# Varying a minibinder against S-adenosylmethionine decarboxylase

Our target was the S-adenosylmethionine decarboxylase proenzyme from Flammeovirga.

Target sequence: MSFYKGEEIFLGKQLLGELYSCNHVALNNPEDVKVLMEEAAVKANATIVQSVFHHFSPHGVSGVVVIQESHFAIHTWPEHNFVSVDFYTCGSTAFPEKAMDYLVEVLQPASYDLKEVNRGDLHKIEEIADHTANKSLK

Starting binder: SAEEVEKKIEKVSRIQIKLHKIDLKVLKKIKEKPSEEDKKIYEALDEAIEILQKINKKLFKEYMKLLNQ

A model of the two together, with the target as the first chain:
């Protein structure tokens, strides 16, 4: 009830980041990428559940940090000094912007793009559920 | 030279990554068994990391400048 005081109309928020011309040192080492992503989760005030990171020989790391608030994901292209990140959080206690700020600081991209997407439109969820329930009764 | 600056960046970056690893371990200890001493160690580690980030920022700026000559 208090969660829906008319101030919150989405279940979560997702930041999509594209980091160009990054510092390459960590980008091809899954243990290093893991450390940076877990630090990003800590800076975001997220609670880490577990993480998985995979190295694609000869280049690239893909990984995910599962947090109680949802998940953080990354894929690196060391051959392009490029990093793609996804910071998805639900609720109001985690701050994915702080995770992004951290990665920009430590990876030192020459340029980056950031897109914010709201996830789980509650109005639409309830509207479709009402339509389905009505259709089911008929 | 750009190569010399790049080697310095690599050296500083590897130290930073090691400090981040220690930072995570100390934070886990604090969350399991809070102590004021460990909190002070964590704060000192963060301060050291910030100093290295400033150094690396200057080096990376110089590196990019040399590459664009």
């Amino acid at each position: 009830m208090s969660f829906y005081k008319g101030e919150e109309i989405f279940l979560g928020k997702q930041l999509l980041g594209e980091l160009y011309s990054c510092n390459h040192v960590a980008l091809n080492n899954p243990e290093d990428v893991k450390v940076l992503m877990e630090e990003a989760a800590v800076k975001a005030n997220a609670t880490i559940v577990q993480s998985v990171f995979h190295h694609f020989s000869p280049h690239g790391v893909s990984g995910v940090v599962v947090i109680q608030e949802s998940h953080f994901a990354i894929h690196t292209w060391p051959e392009h000094n490029f990093v793609s990140v996804d910071f998805y959080t639900c609720g109001s206690t985690a701050f994915p912007e702080k995770a992004m700020d951290y990665l920009v600081e430590v990876l030192q991209p020459a340029s980056y793009d950031l897109k914010e997407v709201n996830r789980g439109d509650l109005h639409k969820i309830e509207e479709i559920a009402d339509h389905t329930a009505n259709k089911s009764l008929k | 030279s750009a190569e010399e600056v790049e080697k310095k960046i690599e050296k500083v970056s590897r130290i930073q990554i090691k400090l981040h690893k220690i930072d995570l371990k100390v934070l886990k200890k604090i969350k399991e068994k809070p102590s004021e001493e460990d909190k002070k160690i964590y704060e000192a580690l963060d301060e050291a990391i910030e100093i290295l980030q400033k150094i690396n920022k200057k080096l990376f700026k110089e590196y990019m400048k040399l590459l664009n000559q």

Every structure and binding effect here was computed rather than measured, so any could be mistaken.

## H20→D and L24→M

We began on the binder's first helix. H20 hydrogen-bonded to target E39 and Y102, while L24 lay against target V35, E38 and E39.

With aspartate and methionine there, the variant scored below the start, which remained our template, the best design so far. No reliable binding position emerged. Aspartate may have repelled target E39, though methionine could share the blame.

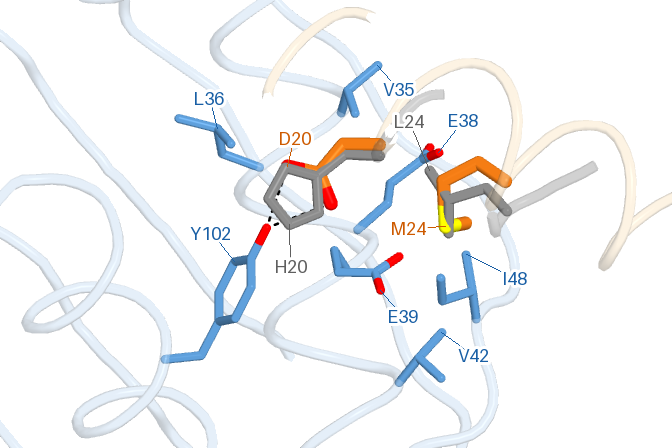
H20→D and L24→M near target V35, E38, E39 and Y102, with old side chains gray, new ones orange and target residues blue. Dashes in these pictures mark polar contacts in a single prediction; the text follows the consensus of the predictions, so the two can differ.

## S13→Y and F60→S

Binder S13 hydrogen-bonded to target N23 and touched V25; F60, on the second helix, rested on target Q108.

Predicted affinity fell. Tyrosine lay against target V25 and A26, and the new serine bonded to Q108. That perhaps failed to repay two lost hydrogen bonds, one to target N23 and one between binder E10 and target H24.

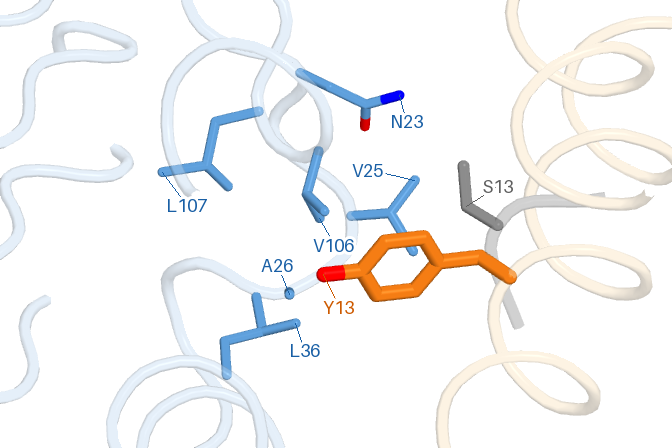
S13→Y beside target N23, V25 and A26.

## K21→F and L24→F

Next came two aromatic rings. Binder K21 and L24 both touched target V35, with the leucine also reaching E38 and E39.

This variant was far inferior by the score and could not be placed with confidence. Two rigid rings a helical turn apart may have crowded the target's helix.

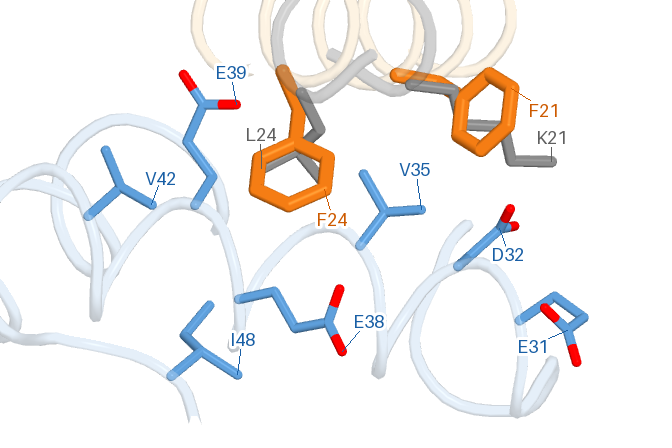
K21→F and L24→F near target D32, V35, E38 and E39.

## Q16→E, I17→M and Q53→M

Binder Q16 had no steady partner, I17 touched target A26 and D32, and Q53, on the second helix, leaned on target E105.

Predicted affinity rose sharply, and this became the template. E16 hydrogen-bonded to target H24, which binder E10 released. M17 spread across target H24, D32, V35 and L36, while M53 touched target E105 and V106 and made a backbone hydrogen bond with Q108. The flexible methionines plausibly covered the hydrophobic surface better, but we could not credit any single change.

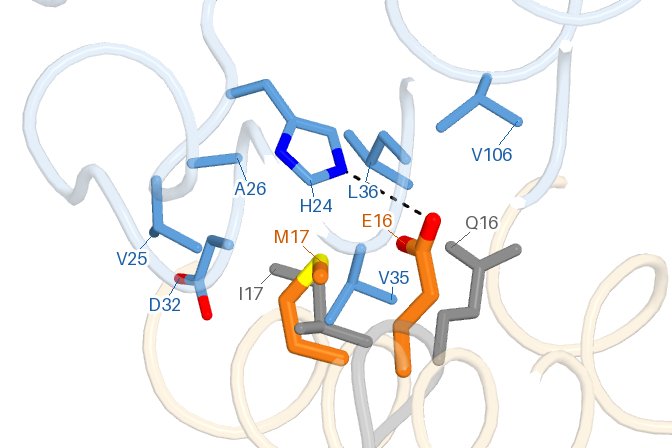
Q16→E and I17→M near target H24, D32, V35 and L36.

## S13→G and K31→E

In the new template, S13 touched target V25, and K31 hydrogen-bonded to N45 and lay against T47 in a target loop.

The pair scored far below the template. Glycine only grazed target V25, and glutamate found no lasting partner. Losing the loop contact probably hurt, and glycine may also have loosened the helix.

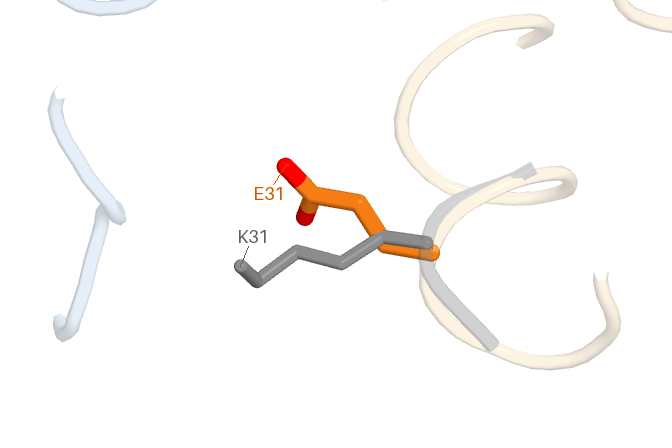
K31→E, with the old binder laid onto the new pose and no target residue near enough to draw.

## K21→R, L24→F and F60→L

Binder K21 sat on target V35, L24 on target V35, E38 and E39, and F60 by now on target N23.

Predicted affinity fell steeply, although arginine gained a salt bridge to target D32 and leucine retained N23. F24 exchanged target V35 for V42 and I48, and binder H20 lost its hold on target E39. Perhaps the ring disturbed that neighboring hydrogen bond.

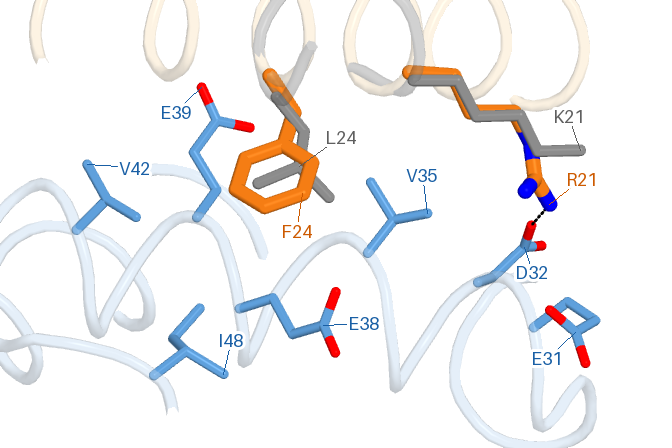
K21→R and L24→F near target D32, V35, E39 and I48.

## R14→M, H20→D and K28→R

Binder R14 had no steady contact. H20 bonded to target E39 and Y102 while touching L36 and V106, and binder K28 formed a salt bridge with target E38.

By the score, the result was far inferior, and its placement was uncertain. Aspartate facing target E39 was again a suspect, and again it had company.

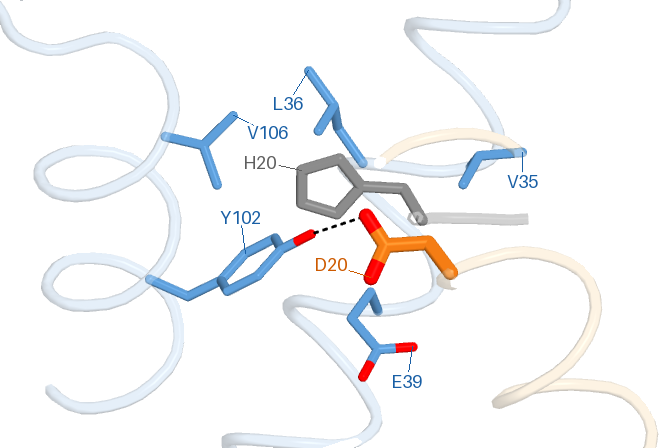
H20→D among target L36, E39, Y102 and V106.

## K31→Q and F60→W

Here the changes replaced binder K31, which met target N45 and T47, and binder F60, which met target N23.

The variant scored above the template and took its place. Q31 hydrogen-bonded to the backbone of target A46, and W60 stayed on target N23. Glutamine's amide may have suited that loop, or the broader ring may have covered more surface.

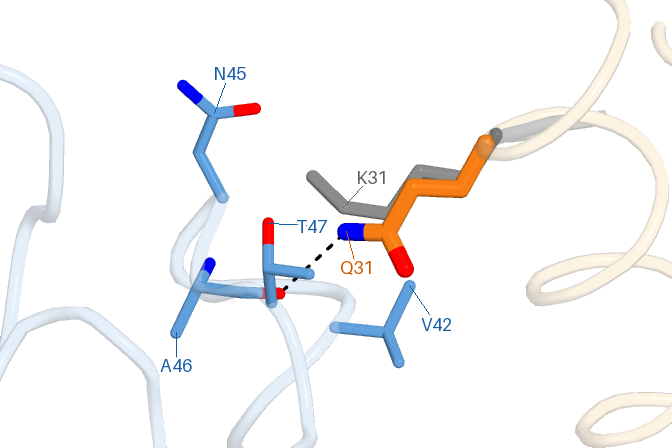
K31→Q beside target N45, A46 and T47.

## M17→Y and K21→H

Binder M17 lay across target D32, V35 and L36, sharing V35 with binder K21.

There was a large fall in predicted affinity. Histidine kept target V35, but tyrosine traded it for A26, and binder E16 lost its bond to target H24. A stiff ring possibly followed this surface less well than methionine.

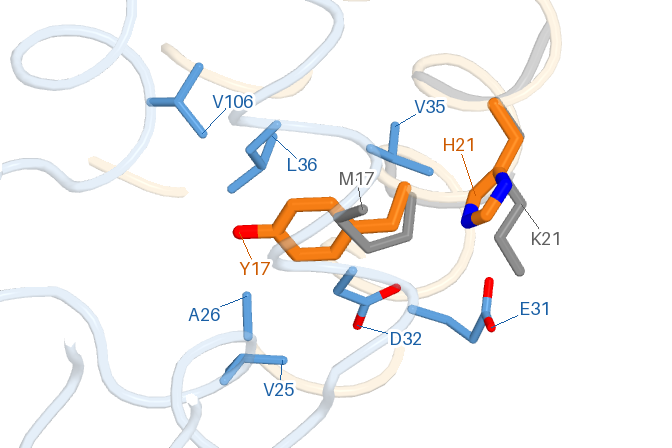
M17→Y and K21→H near target A26, D32, V35 and L36.

## H20→S, K21→V and K28→N

Three binder side chains were shortened: H20, bonded to target E39 and Y102; K21, resting on target V35; and K28, paired with target E38.

This scored far below the template, with no dependable model of the complex. The shorter residues probably could not reach the old partners.

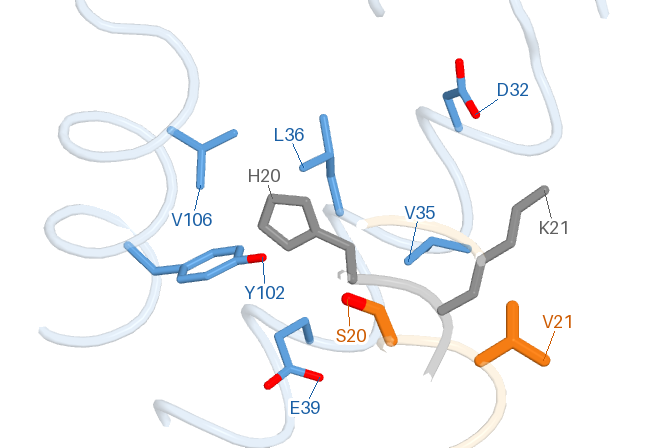
H20→S and K21→V near target V35, E39 and Y102.

## Q31→N and I49→V

Each change removed just one carbon. Binder Q31 held the backbone of target A46, while I49, on the second helix, brushed target E39.

The variant proved far inferior by the score. Asparagine merely skimmed target V42, and valine made no steady contact. The shorter amide likely fell short of the loop, although valine might also have weakened the binder's own packing.

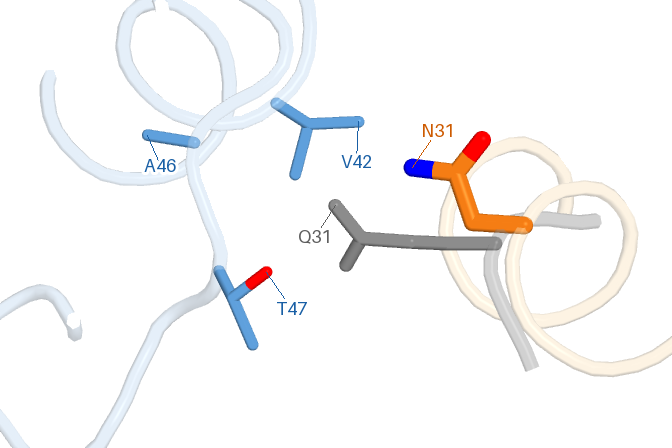
Q31→N near target V42, A46 and T47.

## L24→I and I49→V

The same trimming of binder I49, at the edge of target E39, now came with an isomer of L24, which touched target V35, E38 and E39.

Predicted affinity fell a long way. Isoleucine kept all three partners, so its contacts did not explain the result. Elsewhere, binder E16 lost target H24 and binder L27 lost target K43. The valine shared with the previous variant remained a possible cause.

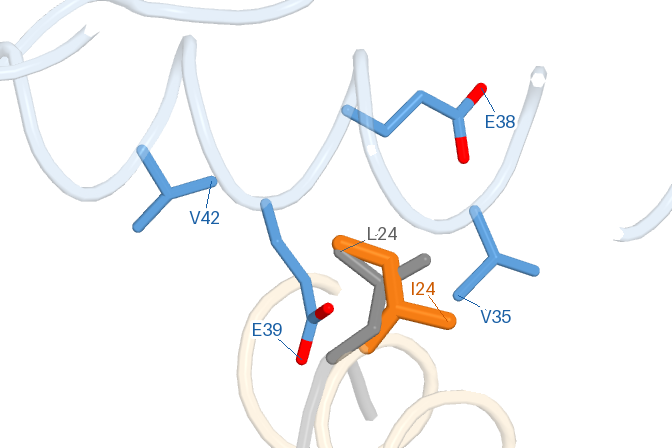
L24→I against target V35, E38 and E39.

## L24→Y, Q31→K and W60→M

Binder L24 sat on the target helix at V35, E38 and E39; Q31 bonded to target A46, and W60 covered target N23.

Together these changes scored far below the template. Tyrosine bonded to target E38 but left V35, lysine touched target V42 without the backbone bond, and methionine kept target N23. Binder H20 lost target E39, again suggesting interference from a ring at position 24.

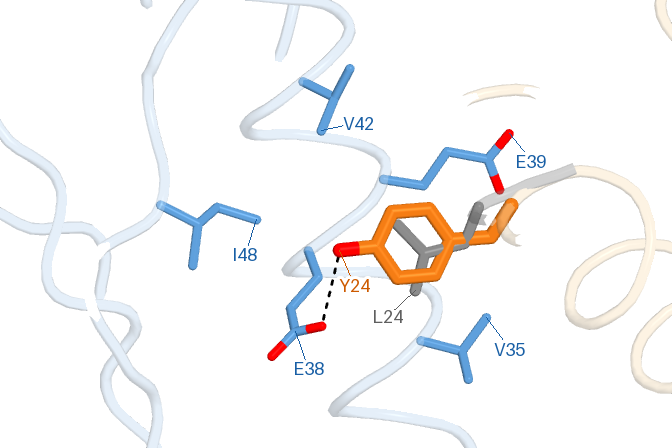
L24→Y near target V35, E38, E39 and V42.

## L27→F and K28→T

A turn farther along, binder L27 touched target V42 and K43, and binder K28 paired with target E38.

Predicted affinity fell heavily. Phenylalanine retained only target V42, and threonine had no steady partner. Binder H20 and Q31 also lost their bonds to target E39 and A46, so the cost may have extended beyond the missing salt bridge.

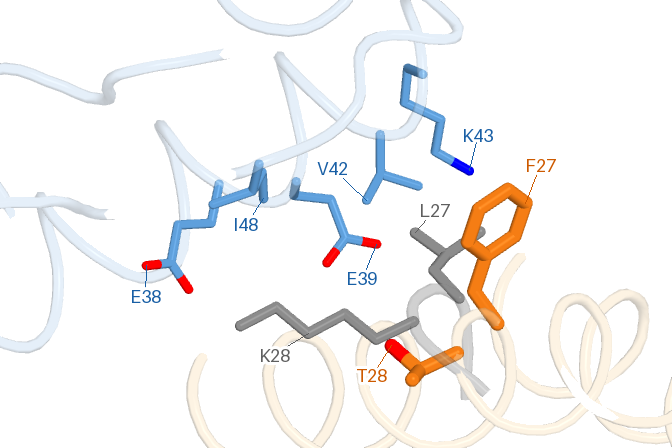
L27→F and K28→T near target E38, V42 and K43.

## L24→Y and W60→Y

Tyrosines replaced binder L24, on target V35, E38 and E39, and binder W60, on target N23.

By the score, this was greatly inferior. Y60 kept its partner, and Y24 made hydrogen bonds with target E38 and E39 while leaving V35. However, binder E16, K28 and Q31 all lost their polar links, which apparently outweighed the new bonds.

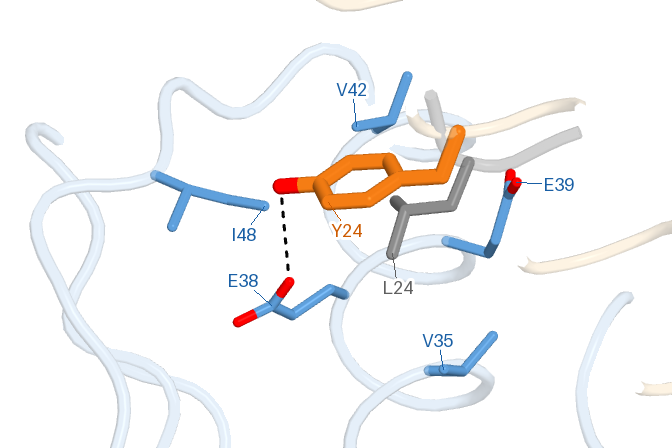
L24→Y beside target V35, E38, E39 and V42.

## E6→M and D23→V

Binder E6 had no regular contact with the target, while binder D23 placed its negative charge near target E39.

This variant was superior by the score and became the template. V23 settled against target E39, and M6 still had no partner. Relief of charge repulsion seemed the likeliest reason, although the changes were not separated. The gain came despite a lost salt bridge between binder D46 and target K43.

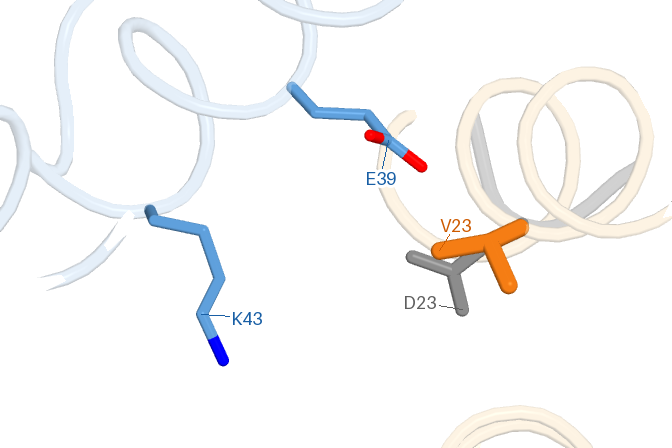
D23→V near target E39 and K43.

## M17→D and E50→G

Binder M17 now covered target A26, D32, V35 and L36, and E50, on the second helix, sat near the like-charged target E105.

The variant scored far below the template and yielded no trustworthy pose. Aspartate probably suited neither the hydrophobic patch nor target D32, and glycine could have destabilized its helix.

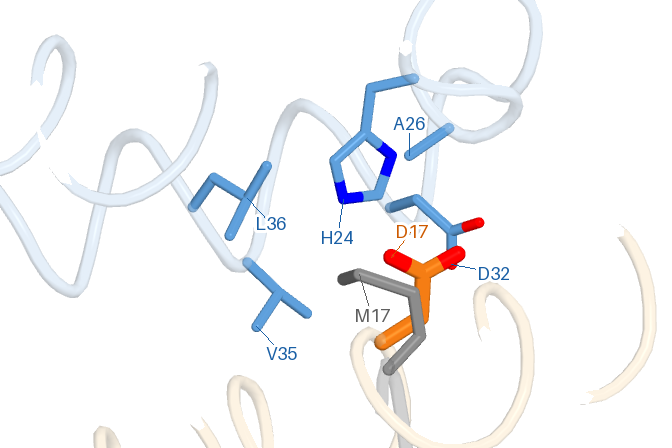
M17→D near target D32, V35 and L36, with the variant laid onto the earlier design's pose.

## I9→P, E10→D and K57→Y

These binder positions were peripheral: I9 and E10 grazed target V25, and K57 grazed target Q108.

Predicted affinity fell sharply. Proline had no steady contact, aspartate touched target V25, and tyrosine scarcely met target Q108. Those small differences explained little; proline, lacking a backbone amide hydrogen, may have disrupted the first helix.

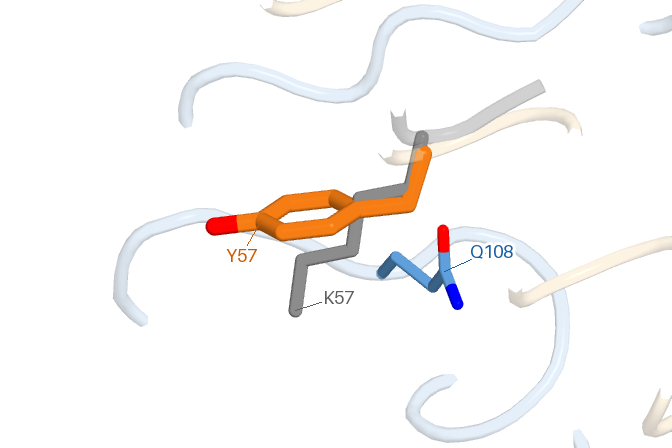
K57→Y beside target Q108.

## L27→K and Y42→L

Binder L27 lay against target V42 and K43, and binder Y42 hydrogen-bonded to that same lysine from the second helix.

The pair was far inferior by the score. K27 kept target V42 and gained a salt bridge with E39, but neither new residue held target K43. That loss plausibly cost more than the bridge returned.

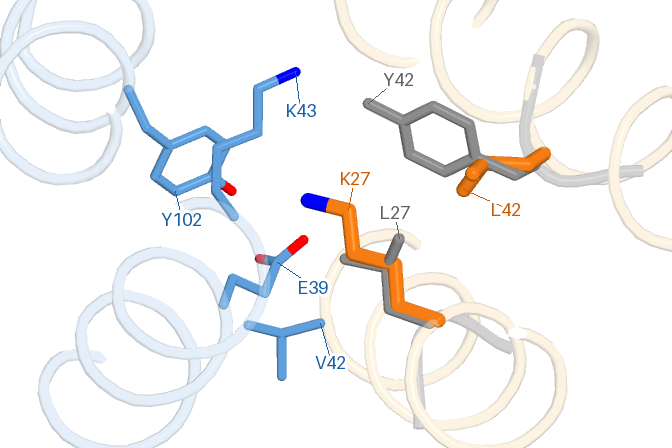
L27→K and Y42→L near target E39, V42 and K43.

## The changes carried forward

The best design combined E6→M, Q16→E, I17→M, D23→V, K31→Q, Q53→M and F60→W. It scored far above the start, with a confidently modelled interface.

Final binder: SAEEVMKKIEKVSRIEMKLHKIVLKVLKKIQEKPSEEDKKIYEALDEAIEILMKINKKLWKEYMKLLNQ

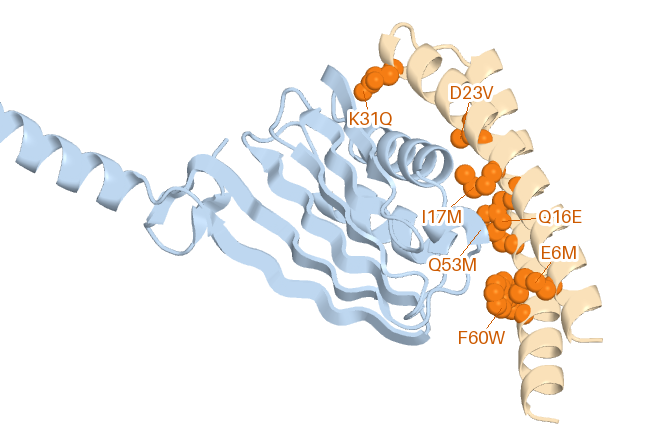
The final complex, with the target pale blue, the binder pale orange and side chains that differ from the start as orange spheres.

So what did this target want? Since changes always came in groups, preferences at single positions remained inferences. Along the binder's first helix, the predictions favored nonaromatic hydrophobic side chains: methionine at 17 over target V35 and L36, valine at 23 against target E39, and leucines at 24 and 27 along the target helix from V35 to K43. Among them sat histidine at 20, bonded to target E39 and Y102.

Around that center, they favored polar groups with enough reach: binder E16 for target H24, K28 for target E38, and Q31 for the backbone of target A46. The second helix added Y42 on target K43, M53 on target V106 and W60 on target N23.

The predictions went against variants with aspartate at binder position 17 or 20, rings at 17, 24 or 27, or glycine or proline within the helices. They also favored preserving the existing network: several variants gained a salt bridge or hydrogen bond, lost established contacts, and fell in predicted affinity.